# Fitting a minibinder to RecX

The binder covers a mostly helical surface of the regulatory protein RecX from Treponema, where nonpolar and aromatic side chains lie among charged ones. All structures and binding effects here come from computation, not measurement.

Target sequence: MPPEQIVSGSVFIEEKEDDIINAGLAFAAEKKALEYLSRAEQSRAGLYRKLKAKKFEKTAIDKALDHLESASYLSDMRFARAWLNNRKITHSEGRSKLACELAARGIDKETSAAALDDFFAQNDERDACIKALEKCRRLKKDQNKTFAALLRAGFSYNLIRDVLPAADTEFI

Starting minibinder, 76 residues: MDKEKKIKILEKILKIIKKLKEERKEMKKELEELEKNPEKYPQNKKKIELLKHALKFGEEILDEILEAYEELKKEL

Predicted structure:
């Protein structure tokens, strides 16, 4: 299939009009994005959804977000770090669960892994597992339910086994 | 393309130019107010940086649109 005509009189004018309209809309989208970014870090995906909800078109949103990203005012890495630090206040979760939550928020695998490496370098995953275990004991879960709950919270089998006392491993 | 259709396109572009100039004027005023007392609220320093960045972006866009407008007007 041949490519679309590069230039004709009518096509050239319509392409230039569209480019101009999209540029004006991209500026409006960036202005709205500034309101969100001035208050908190944003993921690209989250900011896209907020701008889409304000009825901006995809082309204008992408141009605005590309521009903000190129100047580092929008960063999925900074969002991931901020999100993890805020999440730990109310949750005791392991690596696999946090990775899943970041993916759900549009953070790619490479960025998630880097943010989680930094996060667990400063926040011992073993301590989080111990806190989750203490919650299970306050709720009087048996050992099988405790193990399953810790797995669902994102802790690895080996880590869970390491934090359970030897007496607790004599279940069934 | 007939002259009437070209005139309608130019009118759309002028509306965009006018809106961009108004929004930039509002942003310049907001920036001036924030720079008078940048410590008033904790988010003000970041907002100042973002406004300066957006004003530069808007200037580049406005320059491109004005060049395109003048080229289209010459085709009339």
């Amino acid at each position: 299939m041949p490519p679309e005509q590069i230039v004709s009189g009518s096509v050239f004018i319509e392409e230039k009009e569209d480019d101009i309209i999209n540029a004006g809309l991209a500026f409006a989208a960036e202005k709205k994005a500034l309101e969100y970014l001035s208050r908190a870090e944003q993921s690209r995906a989250g900011l896209y959804r907020k701008l889409k909800a304000k009825k901006f078109e995809k082309t204008a949103i992408d141009k605005a977000l590309d521009h903000l990203e190129s100047a580092s005012y929008l960063s999925d890495m900074r969002f991931a770090r901020a999100w993890l630090n805020n999440r730990k206040i109310t949750h005791s979760e392991g690596r696999s669960k946090l990775a899943c939550e970041l993916a759900a928020r549009g953070i790619d695998k490479e960025t998630s892994a880097a943010a989680l490496d930094d996060f667990f370098a400063q926040n011992d995953e073993r301590d989080a597992c111990i806190k989750a275990l203490e919650k299970c004991r306050r709720l009087k879960k048996d050992q099988n339910k405790t193990f399953a709950a810790l797995l669902r919270a994102g802790f690895s089998y080996n880590l869970i086994r390491d934090v359970l006392p030897a007496a607790d491993t004599e279940f069934i | 393309m007939d002259k009437e259709k070209k005139i309608k396109i130019l009118e759309k572009i002028l509306k965009i130019i006018k809106k961009l100039k108004e929004e930039r004027k509002e942003m310049k005023k907001e920036l001036e107010e924030l720079e008078k007392n940048p410590e008033k609220y904790p988010q003000n320093k970041k907002k100042i940086e973002l406004l300066k960045h957006a004003l530069k972006f808007g200037e580049e866009i406005l320059d491109e649109i004005l060049e395109a407008y003048e080229e289209l007007k010459k085709e009339l």

Each variant is made from, and compared with, the parent sequence, meaning the best design so far. All edits are in the binder.

## 1. I65A

Q: The starting binder has no reliable pose, so I65, in helix 2, has no assignable contacts. What does alanine do here?

A: It brings a large predicted gain and is carried forward. A65 only grazes target I20. A small side chain may let the helix settle where isoleucine would crowd it.

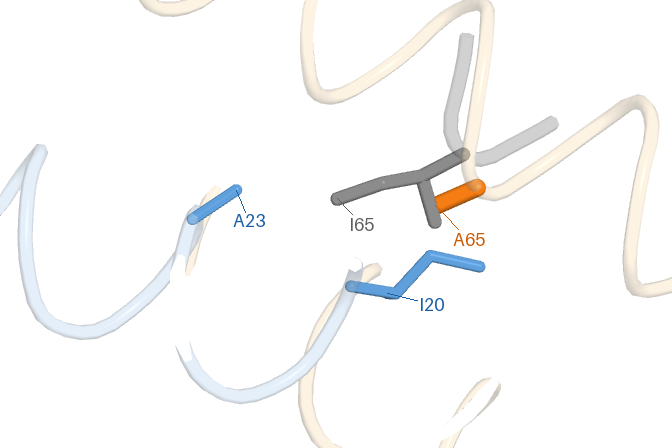
I65A with target I20 and A23, showing the old side chain in gray, the new one in orange and target residues in blue. In every panel, a dashed line is a polar contact in that particular model; the text goes by what most predictions agree on, which may be fewer bonds.

## 2. F57A

Q: F57, in helix 2, rests against target A26, F27, E30 and H67. How does alanine compare?

A: The edit is predicted to be strongly deleterious and is dropped. The binder can no longer be placed reliably, suggesting that the ring helps anchor it.

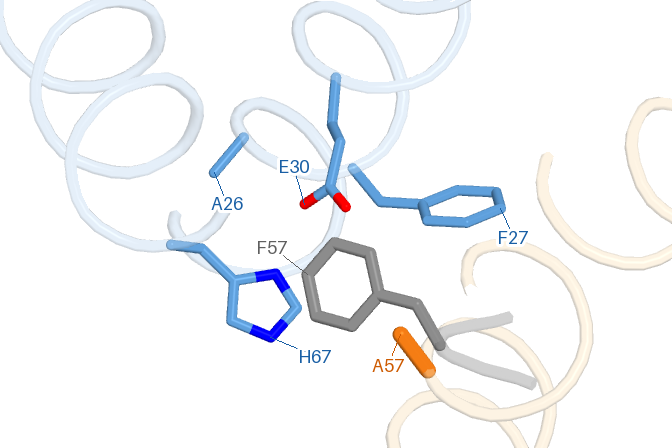
F57A with target A26, F27, E30 and H67.

## 3. F57I

Q: What if the same F57, lying against target A26, F27, E30 and H67, becomes isoleucine?

A: A large loss is predicted, so phenylalanine stays. I57 meets target F27 and H67 but not A26 or E30. Binder H53 also loses target H67, and binder L50 loses target L37. Being nonpolar is apparently not enough without the reach or shape.

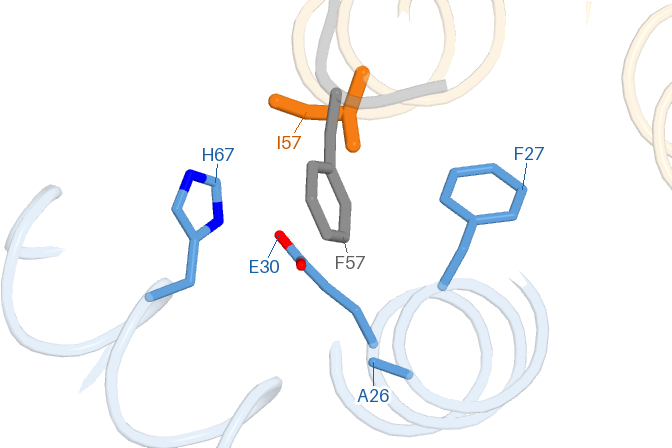
F57I with target A26, F27, E30 and H67.

## 4. F57R

Q: How does arginine fare in place of F57, amid target A26, F27, E30 and H67?

A: It is predicted to be beneficial and enters the parent sequence. R57 lies against target F27 and H67, forms a salt bridge with E30 and hydrogen-bonds to H67. Its long chain and flat, charged tip probably preserve much of the ring's packing while satisfying polar neighbours.

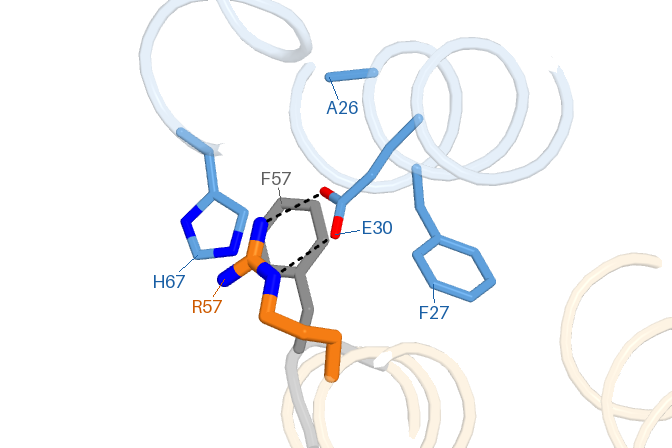
F57R with target A26, F27, E30 and H67.

## 5. H53S

Q: H53, in helix 2, hydrogen-bonds to target H67 and touches target Y73. What follows from serine?

A: The edit is predicted to be harmful and is discarded. S53 still touches Y73 but loses the hydrogen bond, probably because it is too short. Farther away, binder M1 loses its packing and binder K12 its salt bridge.

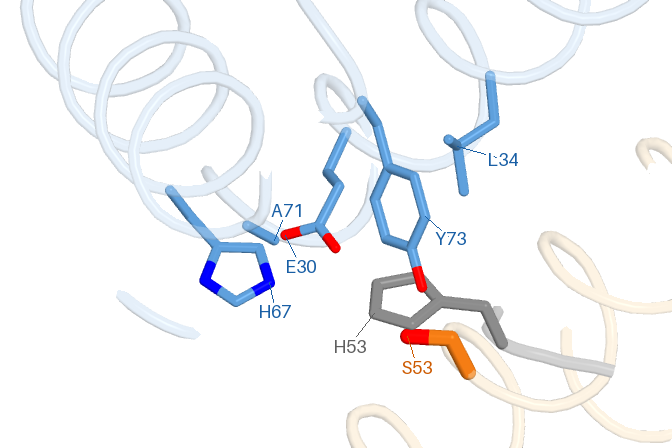
H53S with target E30, L34, H67, A71 and Y73.

## 6. L50I

Q: L50, in helix 2, nestles among target L34, L37, S38 and Y73. What does its isomer isoleucine do?

A: The result is a predicted loss, and leucine stays. I50 keeps the other contacts but misses target L37. Branching nearer the backbone likely fits this patch less well.

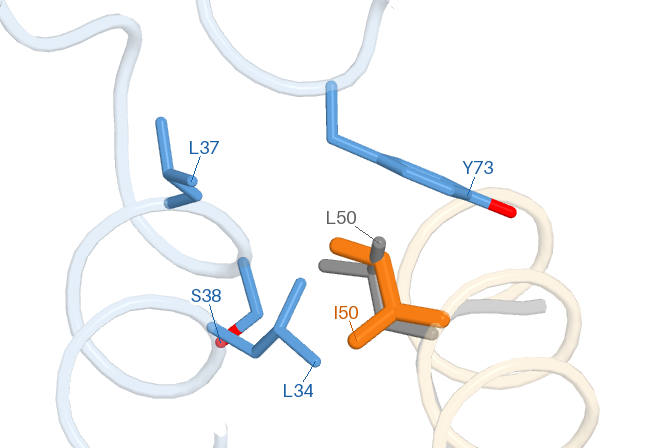
L50I with target L34, L37, S38 and Y73.

## 7. K12R

Q: K12, in helix 1, forms a salt bridge with target E17 and touches target I21. What happens with arginine?

A: The swap is predicted to be neutral and is not kept. R12 loses I21 but retains the salt bridge, so either positive side chain seems to serve.

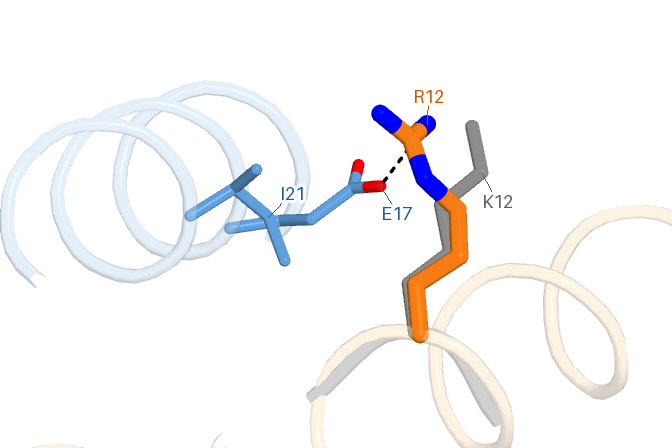
K12R with target E17 and I21.

## 8. H53Y

Q: What if H53, hydrogen-bonded to target H67 and touching target Y73, becomes tyrosine?

A: This is predicted to be helpful, and the variant becomes the parent sequence. Y53 hydrogen-bonds to target E30 and fits against target L34, L68, A71 and Y73, while binder E49 gains a hydrogen bond to Y73. The larger ring probably fills a nonpolar hollow, outweighing losses such as the salt bridge from binder E26 to target K31.

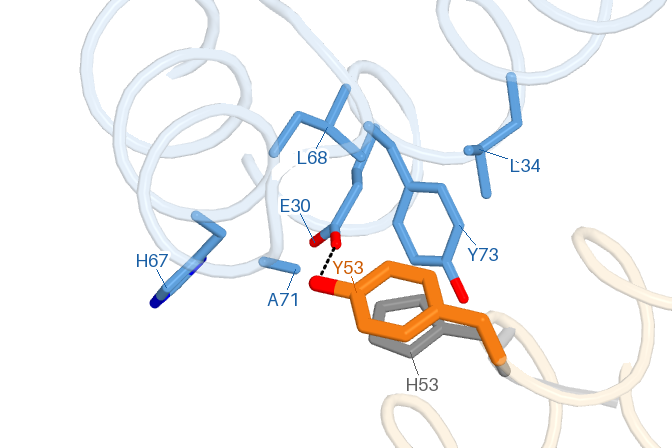
H53Y with target E30, L34, H67, L68, A71 and Y73.

## 9. E64Q

Q: E64, in helix 2, just brushes target I20. What does uncharged glutamine do?

A: It is predicted to be harmless but no improvement, so the parent sequence stands. Q64 brushes I20 just as lightly, and binder A68 loses contact with target K16. The charge seems to matter little here.

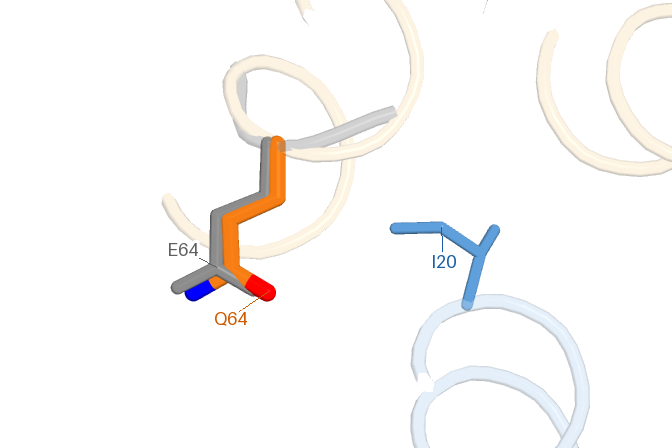
E64Q with target I20.

## 10. E23R, L50Q and E75R

Q: In helix 1, E23 forms a salt bridge with target K31. In helix 2, L50 contacts target L34, L37, S38 and Y73, and E75 skims target I13. What do E23R, L50Q and E75R do together?

A: They give a large predicted loss, and none is kept. R23 lies against target F27 and A28 without the salt bridge, Q50 misses target L37, and R75 meets target F12 and I13. Binder E49 also loses target Y73. A polar amide in the leucine's patch, or a positive charge near K31, could be responsible, but the effects cannot be separated.

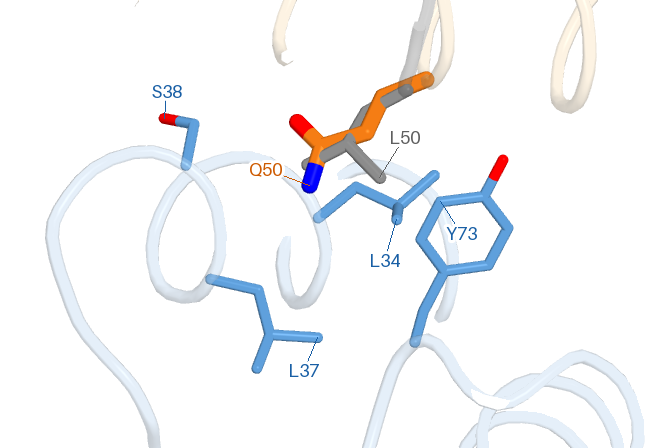
L50Q with target L34, L37, S38 and Y73.

## 11. K18D

Q: K18, in helix 1, makes no lasting contact with the target. What follows from reversing its charge with aspartate?

A: The reversal is predicted to be neutral and is left out. D18 does not engage the target either, which likely explains the result.

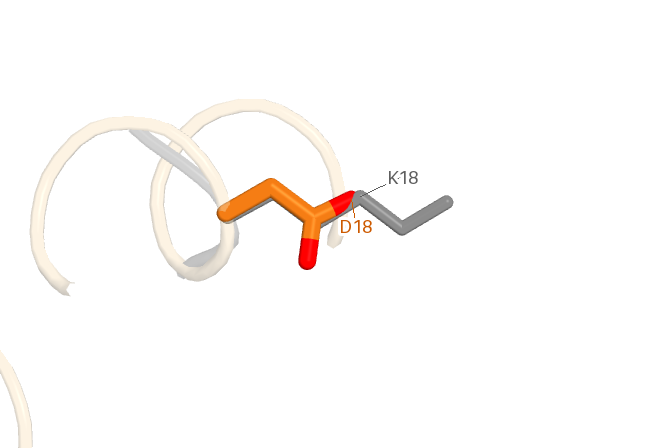
K18D, with no target residue near enough to draw.

## 12. Y53L

Q: Y53 hydrogen-bonds to target E30 and contacts target L34, L68, A71 and Y73. How does leucine compare?

A: Leucine is predicted to be very harmful, so tyrosine remains. L53 keeps only Y73, and binder E23 loses its salt bridge to target K31. Taken with the serine variant, this suggests that the site favors a ring able to form a hydrogen bond.

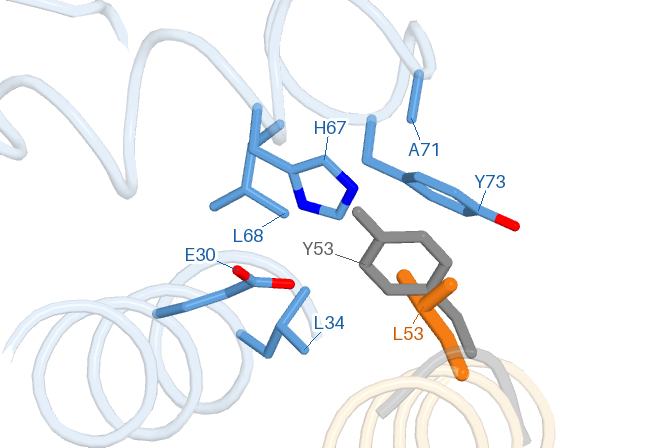
Y53L with target E30, L34, H67, L68, A71 and Y73.

## 13. I16T, A54G and G58V

Q: I16, in helix 1, sits against target I20 and I21. In helix 2, A54 lightly touches target F27 and L34, and G58 grazes F27. What comes of combining I16T, A54G and G58V?

A: The combination is predicted to be beneficial, and all three edits are carried forward. T16 keeps only I20, G54 remains in faint contact, and V58 presses against F27. Binder E26 replaces E23 as the salt-bridge partner of target K31. Valine may fill space beside the F27 ring, but no single edit can be credited.

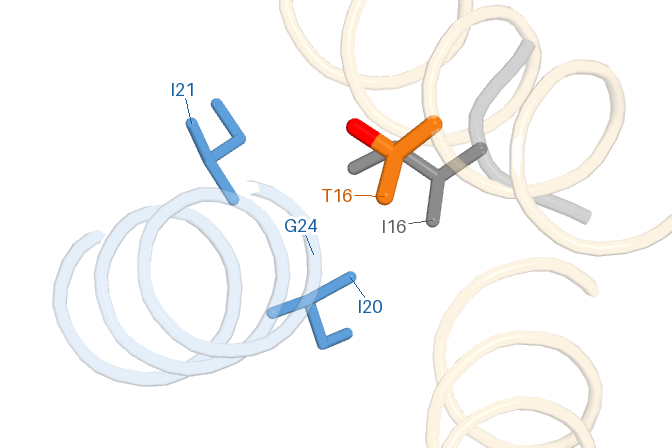
I16T with target I20, I21 and G24.

## 14. K12H

Q: K12 pairs with the charge of target E17 and touches target I21. What does histidine do?

A: Neither gain nor loss is predicted, and lysine stays. H12 gives up I21 but rests against E17 and hydrogen-bonds to it, which may compensate for the missing salt bridge.

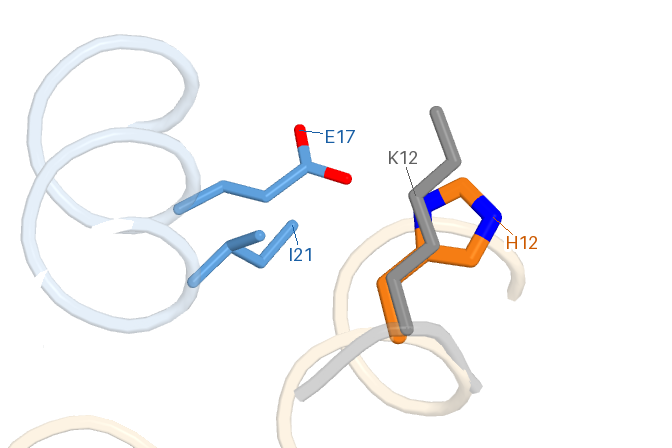
K12H with target E17 and I21.

## 15. L20I, E23L and M27F

Q: In helix 1, L20 contacts target F27, while E23 and M27 each contact target F27 and K31. How do L20I, E23L and M27F fare together?

A: The set is predicted to be highly deleterious and is dropped. Binder I20 meets target G24 instead of F27, binder L23 adds target A28, and binder F27 adds target L34. These contacts do not readily explain the loss. Crowding or removing a negative charge near target K31 might contribute, though no edit is tested alone.

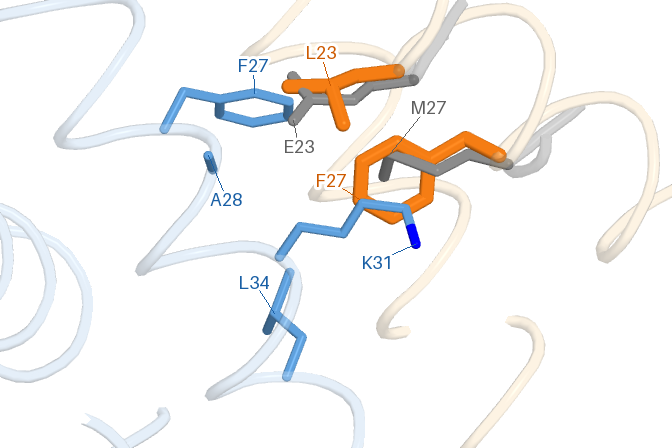
E23L and M27F with target F27, A28, K31 and L34.

## 16. K12R

Q: In the current parent sequence, K12 bridges to target E17 and touches target I21. What does arginine do in this setting?

A: It is again predicted to be neutral and is not adopted. R12 keeps the salt bridge and lies against both E17 and I21. The position appears to accept various polar partners for E17.

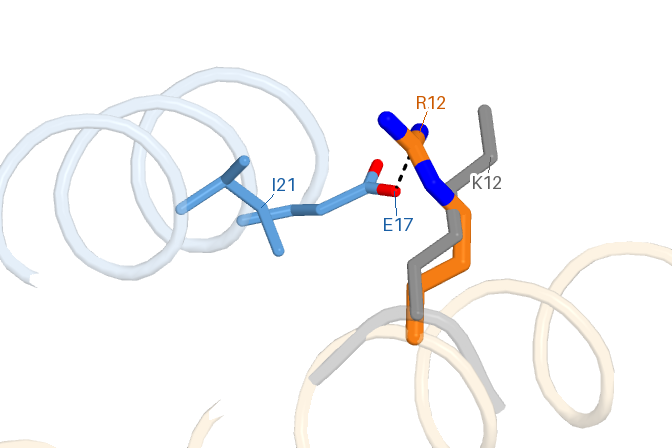
K12R with target E17 and I21.

## The resulting design

The best design overall carries I16T, H53Y, A54G, F57R, G58V and I65A. It shows a large predicted gain over the start, with a confidently modelled interface.

Final sequence: MDKEKKIKILEKILKTIKKLKEERKEMKKELEELEKNPEKYPQNKKKIELLKYGLKRVEEILDEALEAYEELKKEL

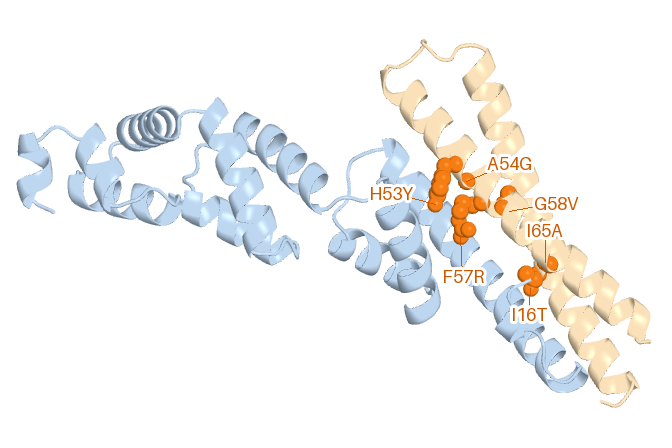
The whole final complex, with the target in pale blue, the binder in pale orange and side chains that differ from the start as orange spheres.

## What RecX wants from a binder

The predictions favor an interface centred on binder helix 2. They prefer leucine at position 50, which reaches target L37, and tyrosine at 53, which combines nonpolar packing with a hydrogen bond to target E30. At 57 they favor a long, flat-ended side chain, best of all arginine, which engages target F27, E30 and H67. At 65, facing target I20, small alanine is much preferred to isoleucine.

Binder L20, E23, M27, V58 and I61 surround target F27 in the model, and T16, G54 and V58 are favored as a group. Binder positions 12, 18 and 64 tolerate the edits tried.

The predictions argue against alanine or isoleucine at 57, serine or leucine at 53, and isoleucine at 50. Both combinations that replace binder E23 are also disfavored, although that edit is never isolated. Extra nonpolar contact alone does not ensure a predicted gain: shape, reach and polar partners all appear to count.